# Side-chain requirements for an antibody against a RuvB C-terminal domain

A protein surface rich in charged and polar groups poses a difficult chemical problem. Burying those groups strips away their water, so a binder must supply replacement partners while finding enough nonpolar surface to make association worthwhile. The site considered here, where acids, bases and histidines are interspersed with hydrophobic side chains, belongs to a Holliday junction DNA helicase RuvB C-terminal domain-containing protein from the Terrabacteria group.

Target sequence: RGTPRIANRLLRRVRDFAQVRGEGGITLPLAVEALERLQVDRLGLDHIDHKLLLAIIEKFAGGPVGLETMAAVIGEEAQTIEEVYEPYLLQIGLLQRTPRGRVVTPAAYAHFEMEVPKR

Starting antibody Fv: VH: QVQLVQSGAEVKKPGSSVKVSCKASGYTSFGDYINWVRQAPGQGLEYLGIINLYFGYANYNEKFKGRVTITADKSTSTAYMELSSLRSEDTAVYYCARYNLLSFPGEGAFDVWGQGTMVTVSS VL: DVVMTQSPLSLPVTLGQPASISCRSSQSLLDSDGYNLLYWFQQRPGQSPRRLIYQASNRASGVPDRFSGSGSGTDFTLKISRVEAEDVGVYYCMQTLKPKRTFGQGTKLEIK

Modelled complex:
């Protein structure tokens, strides 16, 4: 159940734009073109992923922040954030859940070329 | 291919401020960042900060805390660097340089530079 | 801060001879994916910097094959196999491991 969700996220993005990146090496030139057309970074993050994480960093000092507040700030449905975007961000360690809400990690700051704020 | 075109040279008095522009021509996206770097006459390169052109979020070298402000206008793909409370030590060529986060690892880091903007601070 | 130290700071070279420039960082530049986040730039007189090498060893597009980069961790080298007159200028290393980019002091390459 959990593992196919990540593959489905990537496949859904590729389906509209190009072939899946690099698996098996069969279509390296096609994979390069697909990634450029998909508009994703090296971690597979799209513009919504960037908007979500950067909003937490800039508007909430890295968190904690609740799901409904995040949804309101970035203009996305809470269900979409929770079901489509959040699982992958949790898995790759850019986001964490805490009892007080979601927080971004030092790895997220590093990815976006930002310094972790002091307390 | 992206090109970065900067505003022209400026002569300023101590205590005033300067605002340098950097316009990105060509395709830009949510992963395009503009770095600002300066070079005093006969000296090396010094980092000032970075901004994402699409979202407008900036991060600064702490050395310039309170004196530098970096902004962006997404509609014109233009970044601005403003340095206030100018001193003679701020006399330098100011460069912008692209960082593209959507490129393959490392290929988009400082791959395109602006032509530089000379800022002279003299009384 | 990550301190970047270049040597030599001045490098007079005879045309056609090799040149070698060292860059040492105060901490390892290896990221979690195994990339060395070290870059080399060339600045010809009166020009903007130009990227030569990305991630320690990869030559940028349009850079002649006489330029090569090597090293890992804290010690890096830029080599020019046969110096040409157009290679005159200042060479800088830079790290991107930390958001606060830092540069080496520069190495001025001159023809004897």
């Amino acid at each position: 159940r959990g593992t196919p969700r990540i593959a489905n996220r990537l496949l859904r993005r590729v389906r509209d734009f190009a072939q899946v990146r690099g698996e098996g090496g069969i279509t390296l030139p096609l994979a390069v073109e697909a990634l450029e057309r998909l508009q994703v970074d090296r971690l597979g993050l799209d513009h919504i992923d960037h908007k979500l994480l950067l909003a937490i960093i800039e508007k909430f000092a890295g968190g904690p922040v609740g799901l409904e507040t995040m949804a309101a700030v970035i203009g996305e449905e809470a269900q979409t954030i929770e079901e489509v975007y959040e699982p992958y961000l949790l898995q790759i360690g850019l986001l964490q859940r805490t009892p007080r809400g979601r927080v971004v990690t030092p790895a997220a700051y590093a990815h976006f070329e930002m310094e972790v704020p002091k307390r | 291919q992206v090109q970065l075109v900067q505003s022209g040279a400026e002569v300023k008095k101590p205590g005033s401020s300067v605002k340098v522009s950097c316009k990105a021509s060509g395709y830009t996206s949510f992963g395009d960042y503009i770095n600002w770097v300066r070079q005093a006459p006969g000296q090396g390169l010094e980092y000032l900060g970075i901004i994402n052109l699409y979202f407008g979020y900036a991060n600064y070298n702490e050395k310039f805390k309170g004196r530098v402000t970096i902004t962006a206008d997404k509609s014109t793909s233009t970044a601005y660097m403003e340095l206030s409370s100018l001193r003679s030590e701020d006399t330098a060529v100011y460069y912008c340089a692209r960082y593209n986060l959507l490129s393959f690892p490392g290929e988009g880091a400082f791959d395109v530079w602006g032509q530089g903007t000379m800022v002279t601070v003299s009384s | 801060d990550v301190v970047m130290t270049q040597s030599p700071l001045s490098l007079p070279v005879t045309l056609g001879q090799p040149a070698s420039i060292s860059c040492r960082s105060s901490q390892s530049l290896l990221d979690s994916d195994g990339y060395n986040l070290l870059y080399w730039f060339q600045q010809r007189p009166g020009q903007s910097p130009r990227r030569l090498i990305y991630q320690a060893s990869n030559r940028a597009s349009g850079v002649p094959d006489r330029f090569s980069g090597s090293g890992s961790g804290t010690d890096f080298t830029l080599k020019i196999s046969r110096v040409e007159a157009e290679d005159v200028g200042v060479y800088y290393c830079m790290q991107t491991l930390k958001p606060k980019r830092t540069f080496g002091q520069g190495t001025k390459l001159e023809i004897k």

All structures and outcomes described here are model predictions, not experimental results. Numbering is sequential along each chain, and binder residues are marked heavy or light. Each design makes one or more swaps in the parent, the best design so far, and is compared with it.

## 1. Heavy F30I

The binder carrying heavy F30I is predicted to fall far short of the parent in binding the target. In CDR-H1, heavy Phe30 rests against target Gln39, Asp46, His47 and His50, whereas the isoleucine design has no reliable bound arrangement. A flat ring probably fits among these polar groups better than a branched aliphatic side chain does. Phenylalanine stays.

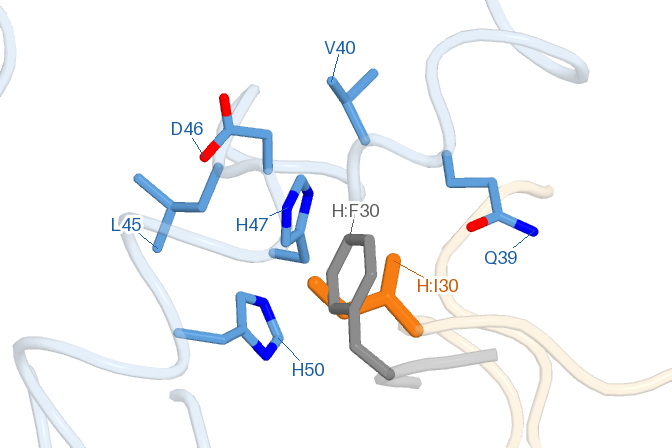
Heavy F30I, with the old side chain gray, the new one orange and target residues, including Gln39, Asp46, His47 and His50, blue. Only one of the repeated predictions is pictured each time, with dashes for its possible hydrogen bonds; only those that persist from model to model count as bonds in the text.

## 2. Heavy L102Y and P105Y

Together, heavy L102Y and P105Y seem to hurt predicted binding badly. In the parent's CDR-H3, heavy Leu102 lies against target Asp41 and heavy Pro105 against target Arg42. With both tyrosines present, the binder cannot be placed with confidence. Added bulk or an altered loop shape could be responsible, and neither swap can be blamed alone. Both are dropped.

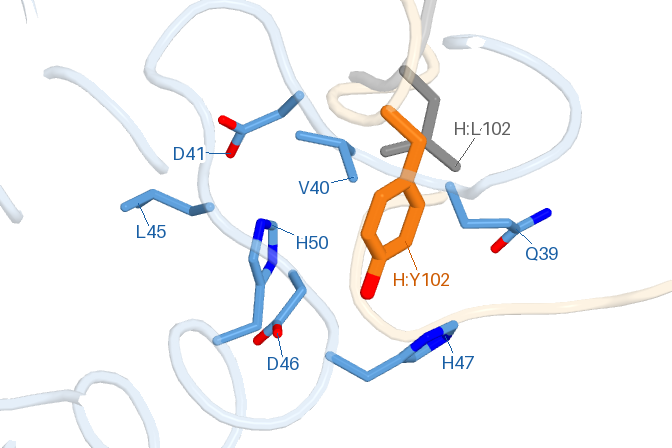
Heavy L102Y, with target residues including Gln39, Val40, Asp41 and Leu45.

## 3. Heavy F30Y

In this binder, heavy F30Y leaves computed binding essentially unaltered. Tyrosine keeps the ring's contacts with target Gln39, Asp46, His47 and His50 and adds hydrogen bonds to the backbone of Gln39 and His47. Those bonds may only repay the cost of taking the hydroxyl out of water. The parent is unchanged.

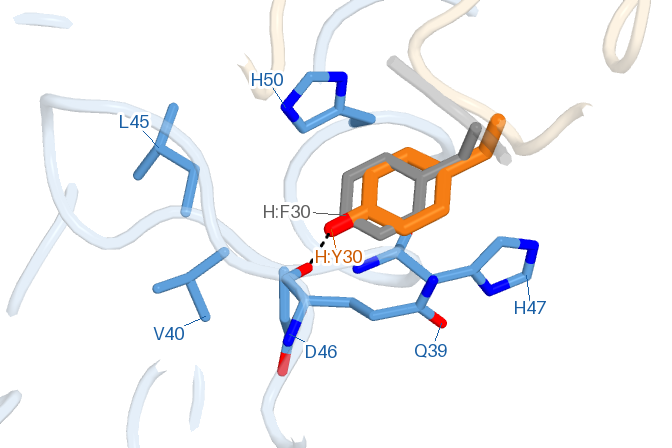
Heavy F30Y among target residues including Gln39, Asp46, His47 and His50.

## 4. Heavy I50Y

Once heavy I50Y is made, the modelled interaction with the target is undermined. Heavy Ile50, in CDR-H2, has no consistent target contact, yet its replacement leaves the complex uncertain. Lost contacts therefore do not explain the result, although a larger ring might disturb neighbouring loops. Isoleucine is retained.

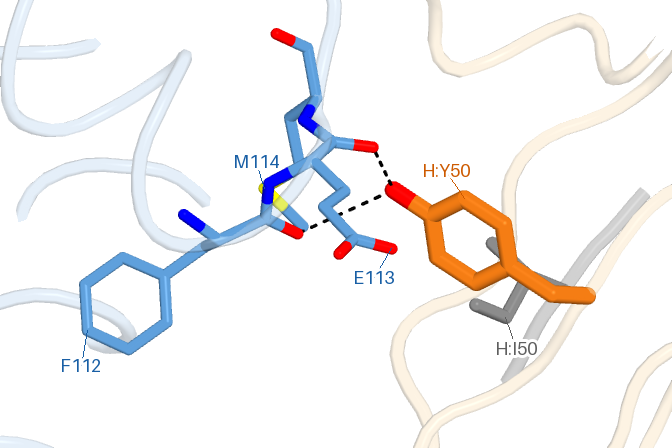
Heavy I50Y, with target Phe112, Glu113 and Met114.

## 5. Heavy Y57K

Assessed computationally, heavy Y57K looks like a severe downgrade. The CDR-H2 tyrosine lies across target Leu54 and Glu58, and the lysine design yields no dependable structure of the complex. Although lysine could in principle pair with the glutamate, its flexible, charged side chain is probably a poor cover for the leucine. The swap is discarded.

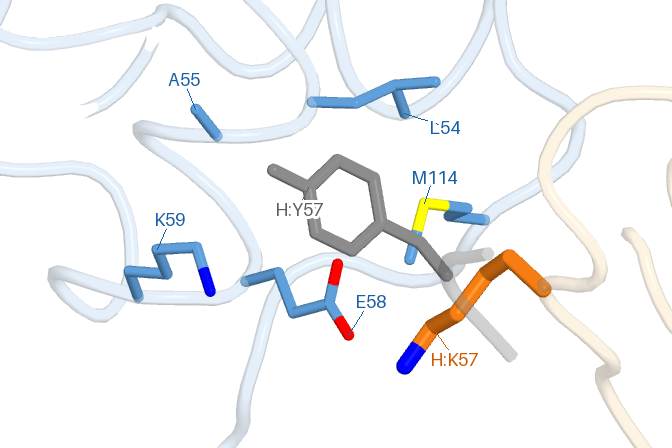
Heavy Y57K, with target residues including Leu54, Glu58 and Lys59.

## 6. Heavy Y57V

With heavy Y57V, the binder outperforms the parent in predicted binding. Valine preserves the tyrosine's contacts with target Leu54 and Glu58 and also reaches Met114. Nearby, heavy Asn59 now meets target Met114 and hydrogen-bonds to the backbone of target Glu115, while heavy Phe104 gains a contact with target Arg1. A compact nonpolar side chain may let CDR-H2 settle more closely against the surface. This design becomes the parent.

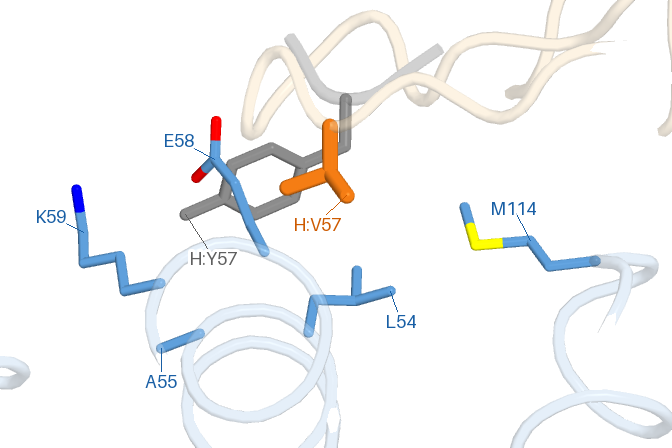
Heavy Y57V, with target residues including Leu54, Glu58 and Met114.

## 7. Heavy F55L

Heavy F55L appears to do great harm to modelled binding. Heavy Phe55, in CDR-H2, spans target His47, His50, Lys51 and Leu54 along one helix face, and with leucine no convincing placement emerges. Since both side chains are hydrophobic, the breadth and flatness of the ring are the likely requirements. Phenylalanine is kept.

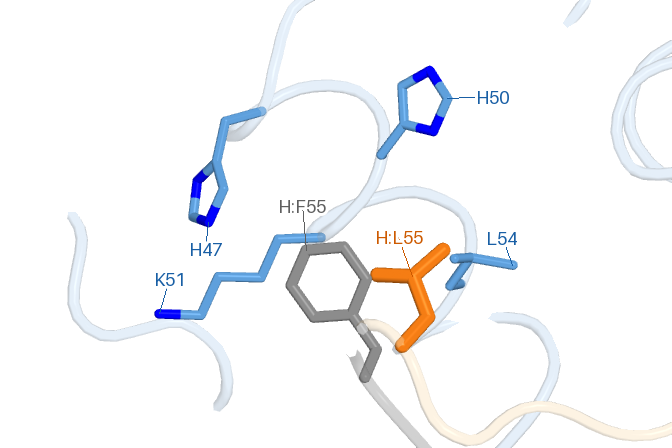
Heavy F55L, with the variant overlaid on the parent's pose beside target His47, His50, Lys51 and Leu54.

## 8. Heavy G56T

Heavy G56T does not appreciably alter expected binding. Glycine and threonine alike only graze target Glu58, so this CDR-H2 position seems to have room for a small side chain without profiting from it. The contact between heavy Phe104 and target Arg1 disappears at no evident cost. The parent keeps glycine.

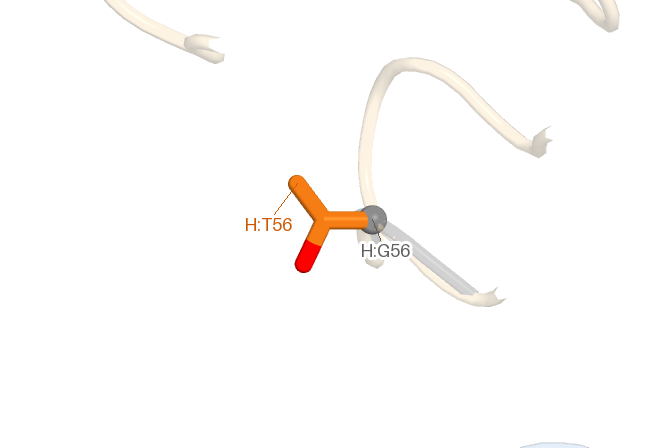
Heavy G56T, with no target residue near enough to be drawn.

## 9. Heavy S29Y and F30H

When heavy S29Y and F30H are made together, the predicted interaction is greatly weakened. In the parent, heavy Ser29 just brushes target Gln39, while heavy Phe30 sits against target Gln39, Asp46, His47 and His50. The new design has no well-defined binding mode. Histidine may be too small or polar to replace the phenyl ring, but the neighbouring tyrosine could also interfere. Neither is carried forward.

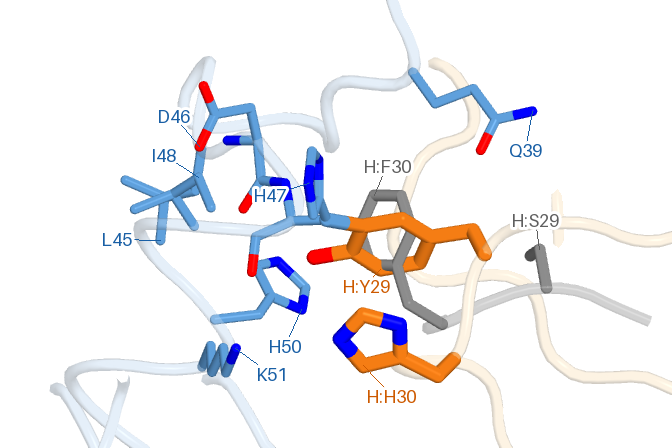
Heavy S29Y and F30H, with target residues including Gln39, Asp46, His47 and His50.

## 10. Heavy F30Y with heavy Val57

Checked in silico on the current parent, heavy F30Y again looks neutral. The ring retains the same target neighbours as phenylalanine and gains a hydrogen bond to the backbone of target Gln39, while heavy Phe104 loses target Arg1. The hydroxyl thus appears tolerated but unrewarded in both backgrounds, and it is not adopted.

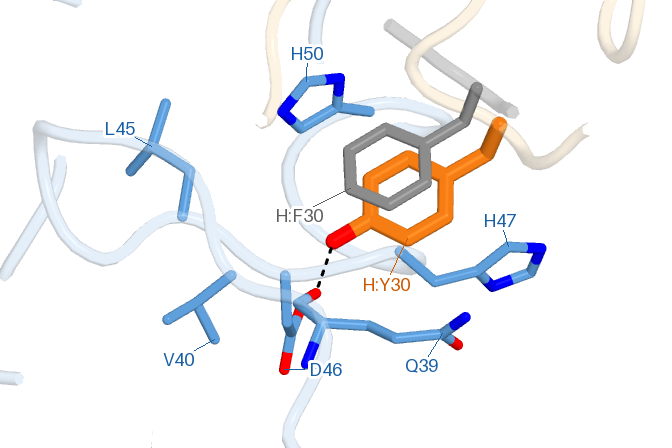
Heavy F30Y, with target residues including Gln39, Asp46, His47 and His50.

## 11. Heavy F30I with heavy Val57

The design carrying heavy F30I underperforms the parent in computed binding by a wide margin. Removing the ring from target Gln39, Asp46, His47 and His50 once more leaves the complex unresolved. The gain in CDR-H2 apparently cannot compensate for this loss in CDR-H1, and the parent stands.

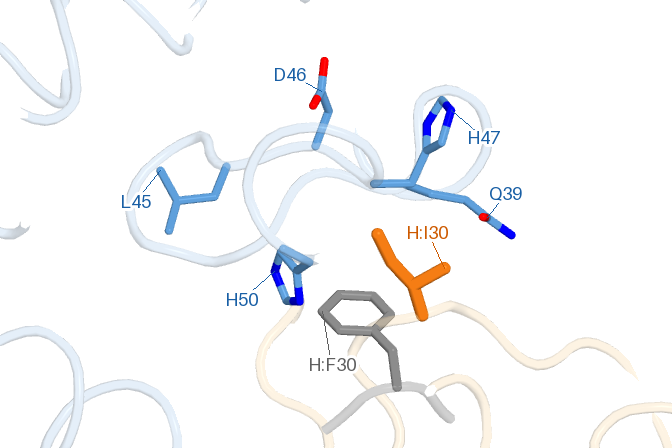
Heavy F30I, with target Gln39, Leu45, Asp46, His47 and His50.

## 12. Heavy F104L

Heavy F104L seems not to matter for predicted binding. This CDR-H3 phenylalanine touches target Arg1 in the parent, whereas leucine finds no lasting partner. As in designs 8 and 10, that contact appears dispensable, in contrast to those of the rings at heavy positions 30 and 55. The swap is not retained.

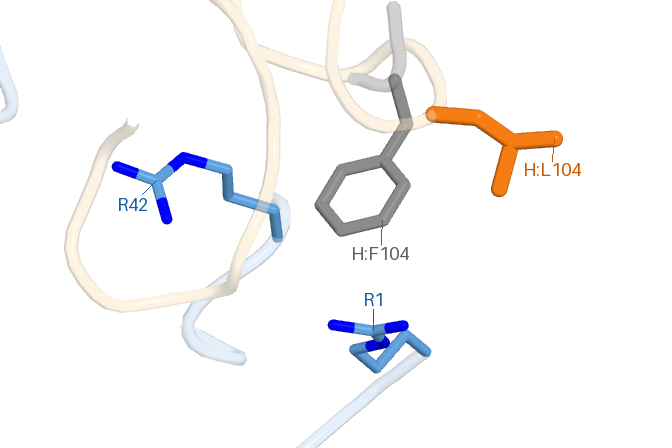
Heavy F104L, with target Arg1 and Arg42.

## 13. Heavy P105L

In this binder, heavy P105L boosts modelled binding. Neither the parent's proline nor the new leucine holds a persistent target contact, so direct packing does not account for the gain. The adjacent heavy Phe104, however, exchanges target Arg1 for the nonpolar Leu35. Releasing proline's backbone constraint may allow CDR-H3 to present that ring to a more suitable partner. This design becomes the parent, with heavy Val57 and Leu105.

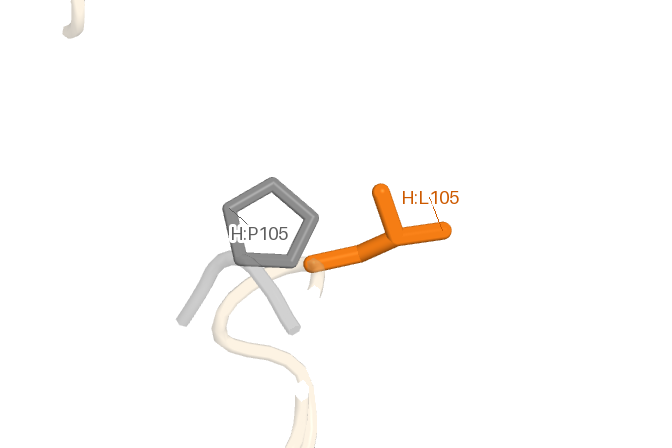
Heavy P105L, with the old binder overlaid on the new pose and no target residue near enough to be drawn.

## 14. Heavy V57F

Once heavy V57F is introduced, the computed interaction is severely undermined. Valine fits against target Leu54, Glu58 and Met114, whereas phenylalanine gives no trustworthy complex. Valine now ranks above tyrosine, lysine and phenylalanine, which suggests that the position favors a side chain both small and nonpolar. The original tyrosine's hydroxyl may have made its ring more acceptable beside target Glu58, though the contacts do not establish this. Valine remains.

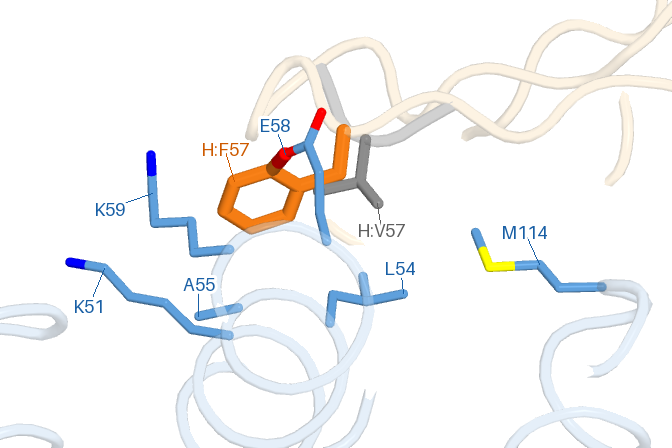
Heavy V57F, with target residues including Leu54, Glu58 and Met114.

## 15. Heavy L102Y and light R101K

In silico, heavy L102Y combined with light R101K looks like a major downgrade. In the parent, heavy Leu102 nestles against target Val40 and Asp41, and light Arg101, in CDR-L3, forms a salt bridge with target Glu113. The new design's contacts cannot be reliably assigned. Because design 2 shares heavy L102Y, crowding by that tyrosine is a plausible cause, although it is not tested alone. The pair is rejected.

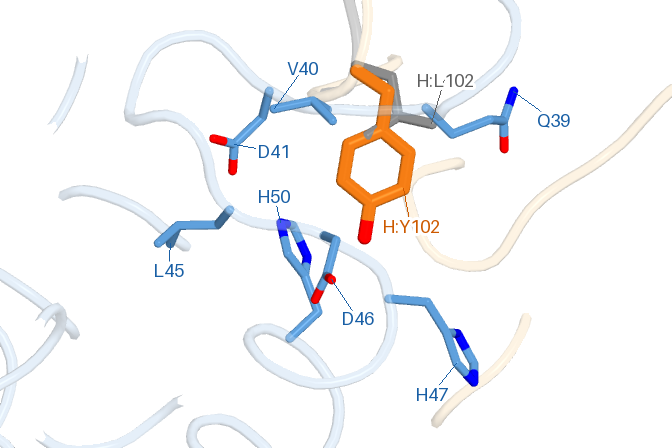
Heavy L102Y, with target residues including Val40, Asp41 and Leu45.

## 16. Light T96D

The binder with light T96D is expected to bind far less well than the parent. Light Thr96, in CDR-L3, makes only glancing contact with target Glu113, and the aspartate design settles into no clear bound position. A new carboxylate would probably repel that glutamate and might compete with it for light Arg101. Threonine stays.

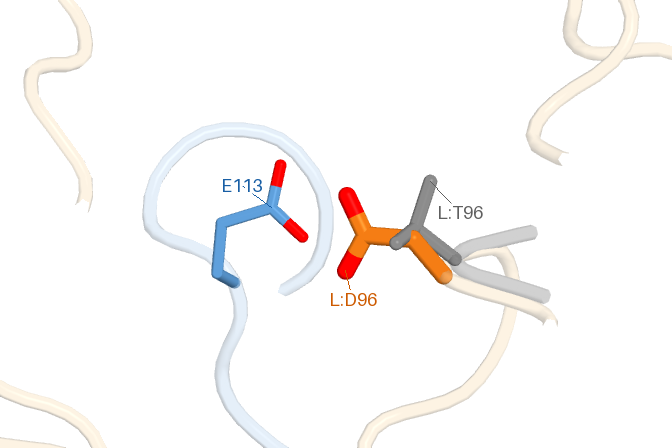
Light T96D, with the variant overlaid on the parent's pose beside target Glu113.

## 17. Heavy Y27F and light R101K

Heavy Y27F and light R101K together seem to help predicted binding. In CDR-H1, heavy Tyr27 only skims target Gln39 in the parent, and phenylalanine makes no regular contact. Light Lys101 preserves the arginine's packing and salt bridge with target Glu113, while heavy Leu101 loses target His50. These contacts do not explain the gain, and neither swap can take sole credit. The tolerance of lysine here does strengthen the suspicion against heavy L102Y in design 15. Both swaps are kept.

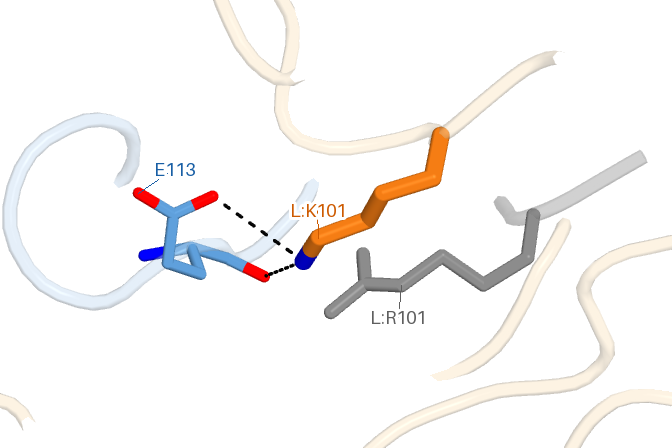
Light R101K, with target Glu113.

## The resulting interface

Design 17 is the best overall, combining heavy Y27F, Y57V and P105L with light R101K. It is predicted to bind far better than the starting antibody, and its interface is modelled with confidence.

Final sequence: VH: QVQLVQSGAEVKKPGSSVKVSCKASGFTSFGDYINWVRQAPGQGLEYLGIINLYFGVANYNEKFKGRVTITADKSTSTAYMELSSLRSEDTAVYYCARYNLLSFLGEGAFDVWGQGTMVTVSS VL: DVVMTQSPLSLPVTLGQPASISCRSSQSLLDSDGYNLLYWFQQRPGQSPRRLIYQASNRASGVPDRFSGSGSGTDFTLKISRVEAEDVGVYYCMQTLKPKKTFGQGTKLEIK

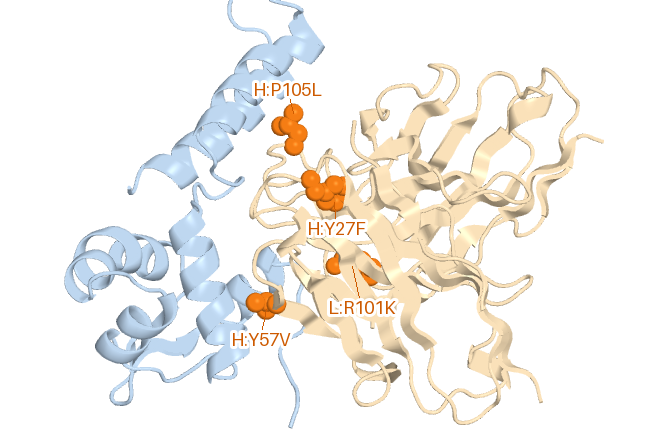
The whole final complex, with the target pale blue, the binder pale orange and side chains that differ from the start as orange spheres.

The predictions favor an interface built around the target helix bearing His47, His50 and Leu54. It calls for aromatic rings, with phenylalanine or tyrosine at heavy 30 and phenylalanine at heavy 55, and for a compact nonpolar valine at heavy 57. Hydrogen bonds from heavy Tyr54 to target His47 and from heavy Asn59 to the backbone of target Glu115 flank this core.

In CDR-H3, the favored side chains are hydrophobic. Heavy Leu101 meets target Phe112, heavy Leu102 meets target Val40 and Asp41, and heavy Phe104 reaches target Leu35. Leucine is preferred to proline at heavy 105, where it touches target Arg15 in the final model. Charged groups receive matching partners: target Glu113 pairs with lysine or arginine at light 101 and accepts a hydrogen bond from heavy Tyr99, while target Arg12 pairs with light Asp33.

The predictions disfavor aliphatic replacements for the rings at heavy 30 and 55, lysine or an aromatic ring at heavy 57, tyrosine at heavy 50 and probably at heavy 102, and a negative charge at light 96, beside target Glu113.